# Tuning an antibody against a HicB antitoxin

A tyrosine stands out at the site we are exploring, an aromatic ring on a strand shared with leucine and close to several glutamates. It belongs to a bacterial HicB family antitoxin from a type II toxin-antitoxin system, and our binder is an antibody Fv. Every structure and outcome here comes from computation, with nothing measured at the bench.

Target: MNLIIEIEQEEDGRWIAEVPDIPGALAYGHTREEAIARVKALSLRVIAERMENGEAVPEMNDVFSVTA

Starting antibody: VH: EVQLVESGGGLVQPGGSLRLSCAASGFYFGTSQIHWVRQAPGKGLEWVASIIPIEGTSYYADSVKGRFTISADTSKNTAYLQMNSLRAEDTAVYYCARFNYQRVGGKYVPFSYWGQGTLVTVSS VL: DIQMTQSPSSLSASVGDRVTITCRASQDIYDHLAWYQQKPGKAPKLLIYSASNLQSGVPSRFSGSRSGTDFTLTISSLQPEDFATYYCQQDDYSSEPWTFGQGTKVEIK

Predicted structure:
């Protein structure tokens, strides 16, 4: 699954980035690259928290394989 | 619906401790900024502390540093304010507030929502 | 640290009056300023965000404006339900702490 980052520059010069498929994944940066890196990190934290709480995370279905 | 419900206020002696709770619902708690703001009787609003629950990053007003600790439990959608070494000047209504951005008309705009507050009275 | 200087601290007005409240920031905060209304025993209610934008459900008699670091809340025709205390707040998303003005109490003349 490919997560899409939406990004734009605001009037005060800051960059805002969002991953629409991950609830609450929105971050600011002083540069475009910083905003992208921060929203990626935030998205992964949200995904980890959902997994730890027992929630289904279909965005990650194909990332891991279990051998048993 | 966004809801923030504060609890844990009460009467306490100087030097004592209280733990306030802020139960949240209707939004993504982990990525929201959660703030505590207090208002002494007849006075203005004073910011106390903030946290981003999933990151654990926290900030404090100088007046409470070393005495108060903000924390969050993302599995319970609840933020806490542990208040130690309480003083008479800490007497106030304590509000829990959520701050985050929403997309409105193609722009990201700040949005805040406040609970109804819980009273803390520090008195002999 | 950003300081918000709000004036006046109180005012008396009649229904129908035009009311103006000002707030000055100690440094440039762009449009990162909110206005709140608070009635006794209630939590603050957001009126204006980003200096000049009305929150959903807020009557159009409320307006906000900015000139540099000076911010103004205007009530064009005061209504009975508008008698309250008003606060400005610097609300930057960054890790900087929130800062409030000291409040303006609007009372019945």
């Amino acid at each position: 699954m490919n997560l899409i980052i939406e990004i734009e520059q605001e009037e005060d010069g800051r960059w805002i980035a969002e991953v629409p498929d991950i609830p609450g994944a929105l971050a600011y940066g002083h540069t475009r690259e910083e905003a992208i890196a921060r929203v990626k990190a935030l998205s992964l934290r949200v995904i980890a928290e959902r997994m730890e709480n027992g929630e289904a995370v279909p965005e990650m279905n194909d990332v891991f394989s279990v051998t048993a | 619906e966004v809801q923030l419900v504060e609890s844990g206020g009460g009467l306490v002696q100087p030097g004592g401790s209280l733990r306030l709770s802020c139960a949240a619902s209707g939004f993504y708690f982990g990525t929201s900024q959660i703030h505590w703001v207090r208002q002494a009787p007849g006075k203005g609003l004073e910011w106390v502390a903030s946290i981003i629950p999933i990151e654990g990053t926290s900030y404090y007003a100088d007046s409470v540093k070393g005495r108060f600790t903000i924390s969050a439990d993302t599995s319970k959608n609840t933020a806490y304010l542990q208040m130690n070494s309480l003083r008479a000047e800490d007497t106030a209504v304590y509000y829990c507030a959520r701050f985050n951005y929403q997309r409105v008309g193609g722009k990201y705009v700040p949005f805040s929502y406040w609970g109804q507050g819980t009273l803390v009275t520090v008195s002999s | 640290d950003i300081q918000m200087t709000q004036s006046p601290s109180s005012l008396s007005a009649s229904v129908g009056d035009r009311v103006t409240i000002t707030c000055r920031a100690s440094q440039d905060i762009y449009d990162h300023l909110a206005w709140y209304q608070q009635k006794p025993g209630k939590a603050p209610k957001l009126l204006i965000y980003s200096a000049s934008n009305l929150q959903s459900g807020v009557p159009s008699r409320f307006s906000g404006s900015r000139s540099g670091t000076d911010f103004t809340l205007t009530i064009s025709s005061l209504q009975p339900e508008d008698f309250a205390t008003y606060y400005c707040q610097q609300d930057d998303y960054s890790s900087e702490p929130w800062t409030f003005g000291q409040g303006t109490k609007v009372e019945i003349k």

Residues are numbered sequentially along each chain, not by an antibody numbering scheme. Each round mutates the running best, initially the starting antibody.

## Round 1

What heavy Thr31→Glu, heavy Tyr101→Glu and light Tyr30→Gln produce is much weaker predicted binding. The original residues touch target Gly24 and Leu42, Leu26 and Tyr28, and Asp12, respectively. The variant has no reliable pose. Placing charges against nonpolar surface may be costly, but the three effects cannot be separated.

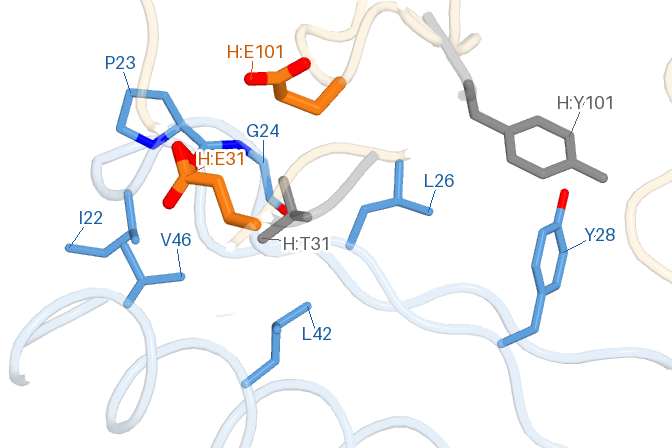
Heavy Thr31→Glu and Tyr101→Glu near target Gly24, Leu26, Tyr28 and Leu42, with old side chains gray, new ones orange and target residues blue. Dashes in these pictures mark polar contacts in a single prediction; the discussion ignores those that don't recur across predictions.

## Round 2

When heavy Arg103→Phe is introduced, predicted binding weakens. This CDR-H3 arginine forms a salt bridge with target Glu8, which a neutral ring cannot do. That loss is a plausible cause, though the new complex is too uncertain to inspect.

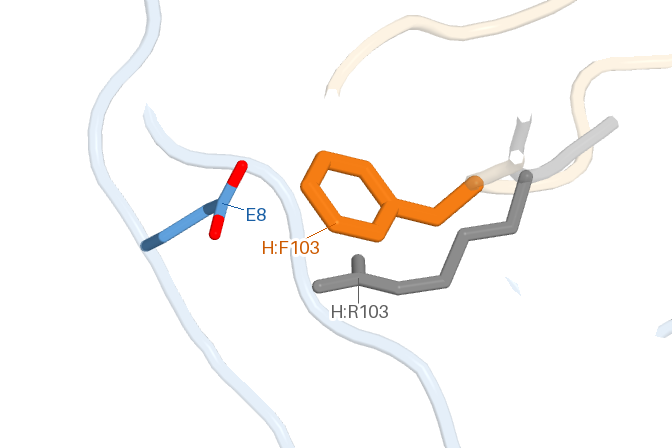
Heavy Arg103→Phe beside target Glu8.

## Round 3

If heavy Tyr28→Leu and Arg103→Asp are engineered in, the target is expected to find a looser partner. The first removes a ring resting on target Pro23; the second puts a negative charge where target Glu8 had a positive partner. Either could hurt, and no dependable pose emerges.

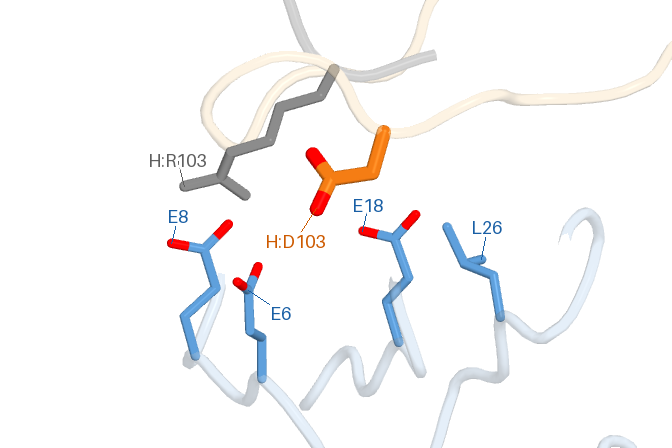
Heavy Arg103→Asp near target Glu6, Glu8, Glu18 and Leu26.

## Round 4

Next comes heavy Thr31→Tyr, whose predicted binding falls below that of the running best. The CDR-H1 threonine nestles against target Gly24 and Leu42, hydrogen-bonding to the glycine's backbone. Tyrosine may be too bulky here, although its placement is unresolved.

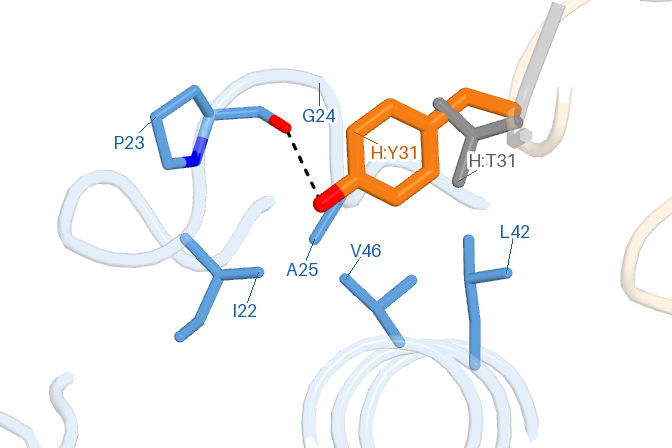
Heavy Thr31→Tyr near target Pro23, Gly24, Leu42 and Val46.

## Round 5

The binder with heavy Thr31→Met and light His32→Asp is predicted to underperform the running best. Methionine lengthens the side chain beside target Gly24, while aspartate replaces a histidine that hydrogen-bonds to target Asp12 and Arg14. Crowding or repulsion from Asp12 could be responsible, but there is no trustworthy pose to check.

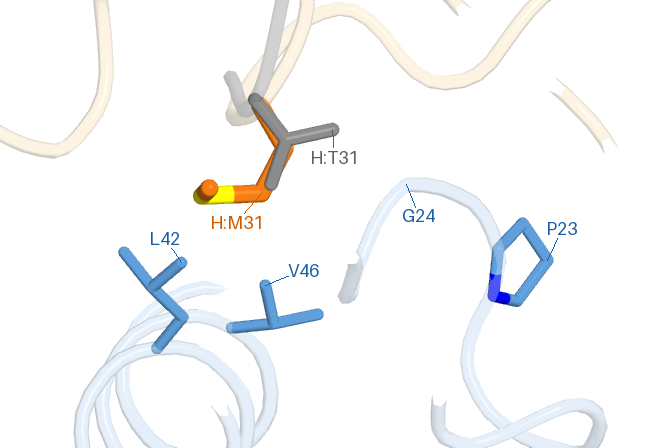
Heavy Thr31→Met near target Pro23, Gly24, Leu42 and Val46.

## Round 6

Once heavy Ile54→Val, light Tyr30→Phe and light Ser94→Asp are made, the modelled grip tightens. In CDR-H2, isoleucine touched target Arg45, Val46 and Glu49; the smaller valine keeps only Arg45. Light Phe30 still lies against target Asp12. Light Ser94 merely grazed target Arg14, whereas its replacement hydrogen-bonds to target His30. That bond may help, but the credit is shared, and all three mutations enter the running best.

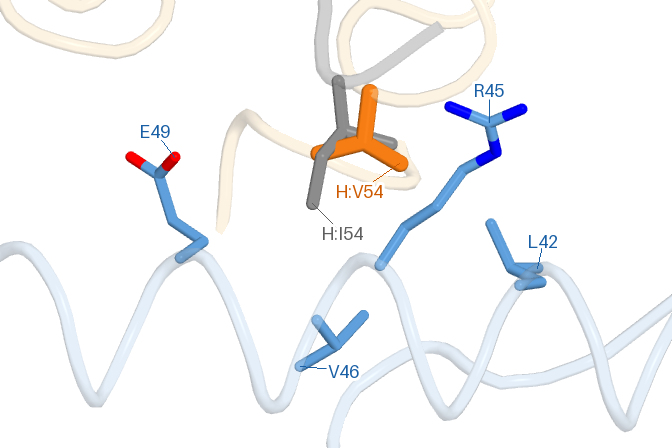
Heavy Ile54→Val beside target Leu42, Arg45, Val46 and Glu49.

## Round 7

What heavy Val54→Trp and light Phe30→Asn yield is a steep drop in predicted binding. A large ring replaces the valine against target Arg45, and the ring covering target Asp12 disappears. Crowding and lost packing are both possible, with no convincing pose to distinguish them.

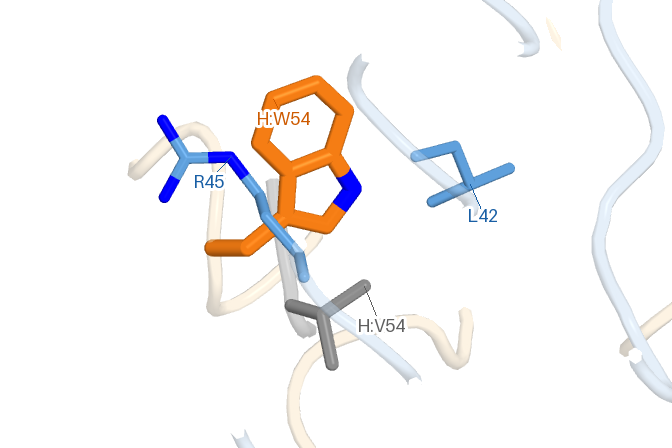
Heavy Val54→Trp near target Leu42 and Arg45.

## Round 8

When heavy Tyr101→Leu is introduced, predicted binding improves greatly. Both side chains pack against target Leu26 and Tyr28, so the contact partners alone do not explain the gain. A compact, wholly nonpolar residue may fit this strand surface better than tyrosine or the glutamate of round 1. Leucine is carried forward.

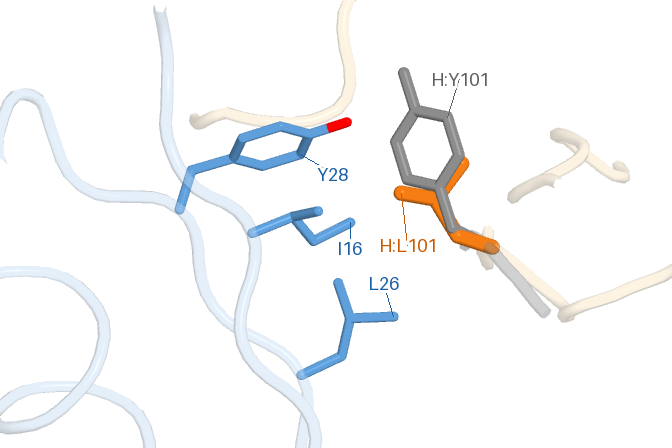
Heavy Tyr101→Leu beside target Ile16, Leu26 and Tyr28.

## Round 9

If heavy Tyr108→Phe is built in, the antibody becomes a looser partner in the prediction. This CDR-H3 tyrosine lies across target Ile16, Glu18 and Leu26, hydrogen-bonding to Glu18. Phenylalanine keeps Ile16 and Leu26 and reaches target Tyr28, but loses Glu18. Heavy Arg103 picks up a salt bridge to that glutamate, apparently too little to make up for the missing hydroxyl.

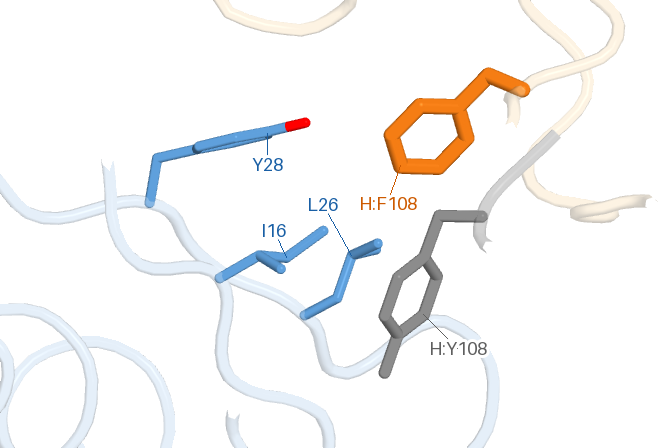
Heavy Tyr108→Phe near target Ile16, Leu26 and Tyr28, with the old binder overlaid on the new pose.

## Round 10

The variant assessed here is heavy Glu55→Asn, and its computed binding is weaker than that of the running best. The CDR-H2 glutamate touches target Leu42; asparagine touches target Arg45 instead, and heavy Leu101 loses contact with target Leu26. The longer, acidic side chain may better suit this arginine-bearing helix.

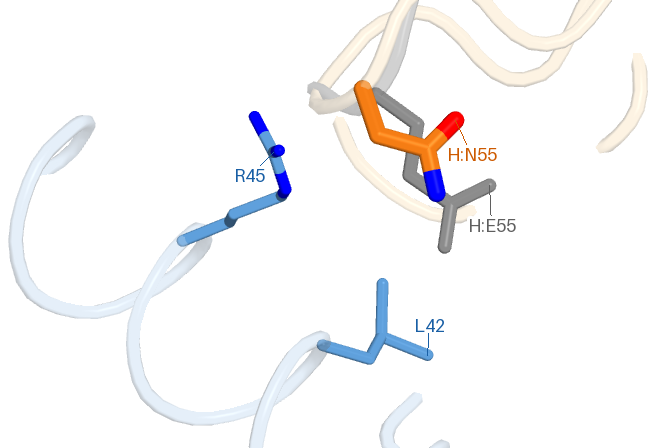
Heavy Glu55→Asn near target Leu42 and Arg45.

## Round 11

The binder with heavy Val54→Tyr is predicted to trail the running best by a wide margin. Valine now touches target Arg45 and Glu49. Tyrosine adds Leu42 and Val46, plus hydrogen bonds to Arg45 and Glu49, and heavy Glu55 gains a salt bridge to target Arg38.

The losses lie elsewhere: heavy Tyr28 leaves target Val46, heavy Thr74 leaves target Glu49, and heavy Thr31 loses a hydrogen bond to the backbone of target Pro23. The ring seems to gain its contacts by displacing its neighbors.

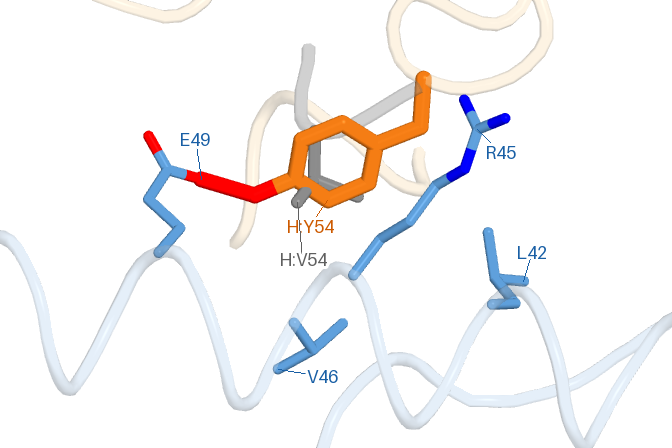
Heavy Val54→Tyr beside target Leu42, Arg45, Val46 and Glu49.

## Round 12

Once heavy Tyr108→Lys is made, the expected grip is far looser. Lysine forms a salt bridge with target Glu10 but abandons Ile16, Leu26 and the hydrogen bond to Glu18. Even among glutamates, a positive charge appears a poor substitute for the ring and its hydroxyl.

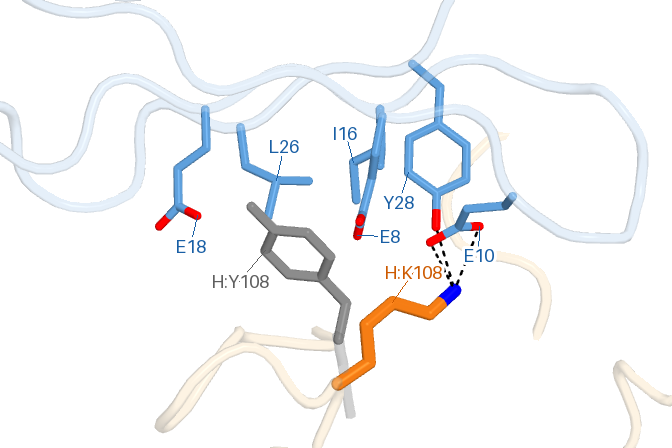
Heavy Tyr108→Lys near target Glu10, Ile16, Glu18 and Leu26.

## Round 13

What heavy Tyr28→Trp produces is weaker predicted binding. The CDR-H1 tyrosine spans target Pro23 and Val46, whereas tryptophan sits on Val46 and Glu49. Heavy Thr31 also loses its hydrogen bond to target Pro23, suggesting that the larger ring unsettles contact with that loop.

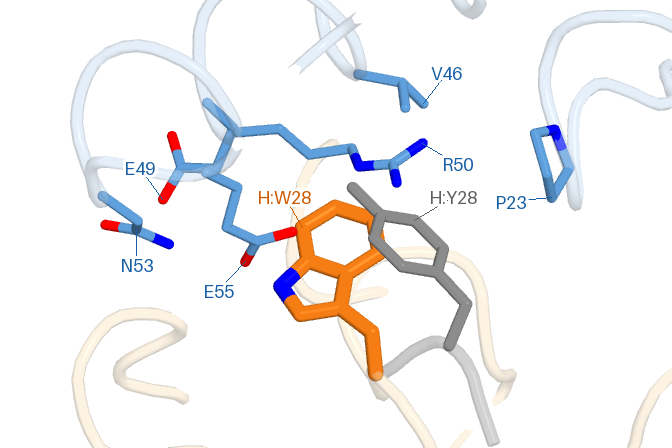
Heavy Tyr28→Trp near target Pro23, Val46 and Glu49.

## Round 14

When heavy Arg103→Leu is introduced, predicted binding weakens sharply. Leucine trades the salt bridge with target Glu8 for packing on Glu18 and Leu26. Heavy Tyr108 loses its bond to target Glu18 and bonds to target Tyr28 instead. Together with rounds 2 and 3, this suggests that position 103 needs its positive charge.

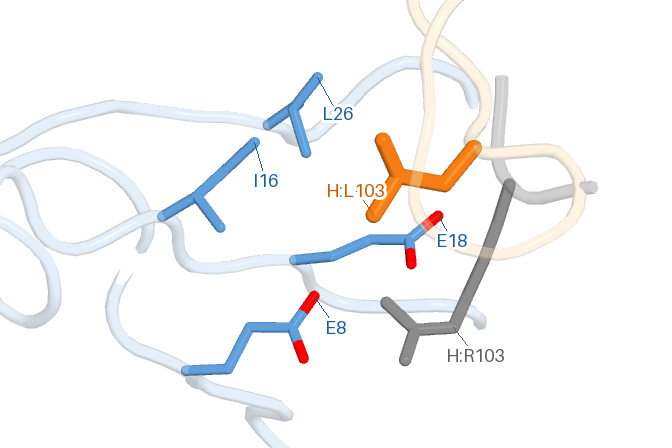
Heavy Arg103→Leu near target Glu8, Ile16, Glu18 and Leu26.

## Round 15

If heavy Thr31→Pro and light Trp98→Ala are engineered in, the target is predicted to find a tighter partner. Proline gives up the hydrogen bond to target Pro23, keeps Gly24 and Leu42, and adds Val46. Its compact ring may fit where longer side chains did not. Light position 98, in CDR-L3, makes no lasting target contact with either residue, though light His32 gains packing on target Asp12 and light Asp92 a backbone hydrogen bond with target Arg14. Neither mutation is tested alone, and both are kept.

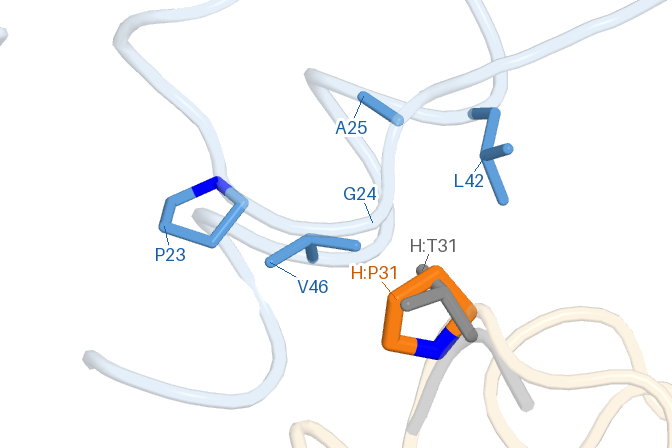
Heavy Thr31→Pro beside target Pro23, Gly24, Leu42 and Val46.

## Round 16

Here the variant carries heavy Tyr28→His and Tyr108→Glu, and its computed binding is far below that of the running best. Histidine preserves the contact with target Pro23. Glutamate forfeits packing on target Glu8, Ile16 and Leu26 and the bond to Glu18; it hydrogen-bonds to target Tyr28 but sits near the like charge of Glu10. Given rounds 9 and 12, position 108 is the likelier culprit, though not isolated.

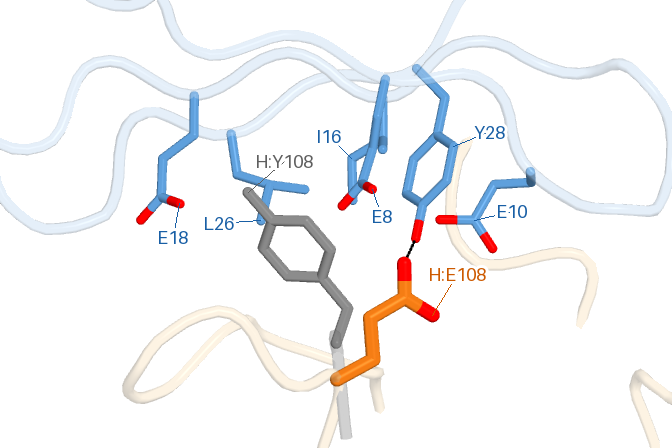
Heavy Tyr108→Glu near target Glu10, Ile16, Glu18, Leu26 and Tyr28.

## Round 17

The binder with heavy Ser32→Ala, light Asn53→Ser and light Pro97→Val is predicted to fall well short of the running best. None of these positions consistently touches the target, before or after. Light His32 even gains a hydrogen bond to target Arg14, so the contacts leave the result unexplained. Altered loop shape is one possibility.

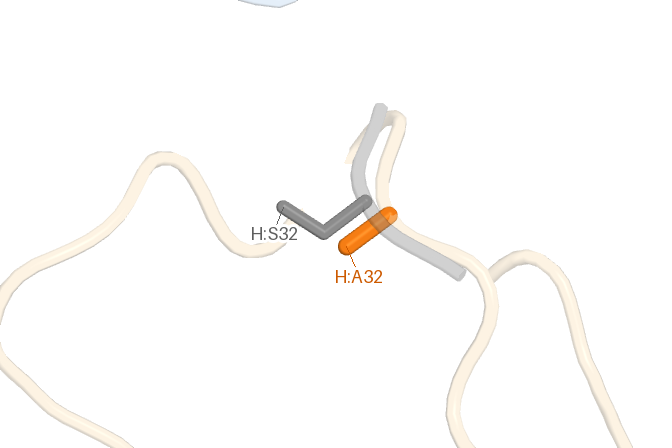
Heavy Ser32→Ala, with no target residue close enough to draw.

## What this target wants

The best design comes from round 15 and has a confidently modelled interface, with far stronger predicted binding than the start. It carries heavy Thr31→Pro, Ile54→Val and Tyr101→Leu, and light Tyr30→Phe, Ser94→Asp and Trp98→Ala.

Final antibody: VH: EVQLVESGGGLVQPGGSLRLSCAASGFYFGPSQIHWVRQAPGKGLEWVASIIPVEGTSYYADSVKGRFTISADTSKNTAYLQMNSLRAEDTAVYYCARFNLQRVGGKYVPFSYWGQGTLVTVSS VL: DIQMTQSPSSLSASVGDRVTITCRASQDIFDHLAWYQQKPGKAPKLLIYSASNLQSGVPSRFSGSRSGTDFTLTISSLQPEDFATYYCQQDDYDSEPATFGQGTKVEIK

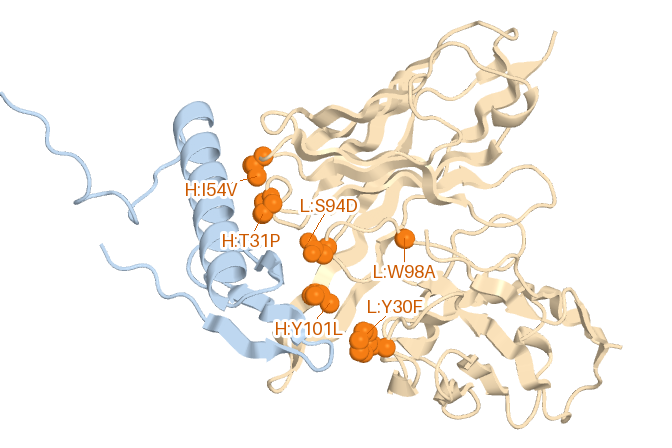
The final complex, with the target pale blue, the binder pale orange and side chains that differ from the start as orange spheres.

On the target's strands, the predictions favor three distinct heavy-chain residues: a nonpolar Leu101 against target Leu26 and Tyr28, a positive Arg103 paired with target Glu8, and Tyr108, which covers target Ile16 and Leu26 while hydrogen-bonding to Glu18. These have the clearest support from single mutations.

Along the target's helix and neighboring loop, they favor compact side chains at heavy 31 and 54, with heavy Tyr28 on target Pro23 and heavy Glu55 against target Leu42 and Arg45. The favored light chain offers Phe30 and His32 to target Asp12, and its Asp94 ends up salt-bridged to target Arg38, although their individual contributions are untested.

The predictions argue against large rings at heavy 31 or 54, removing the positive charge at heavy 103, and replacing heavy Tyr108. They also counsel care with loop residues that do not touch the target, and against assuming that more contacts make a better design.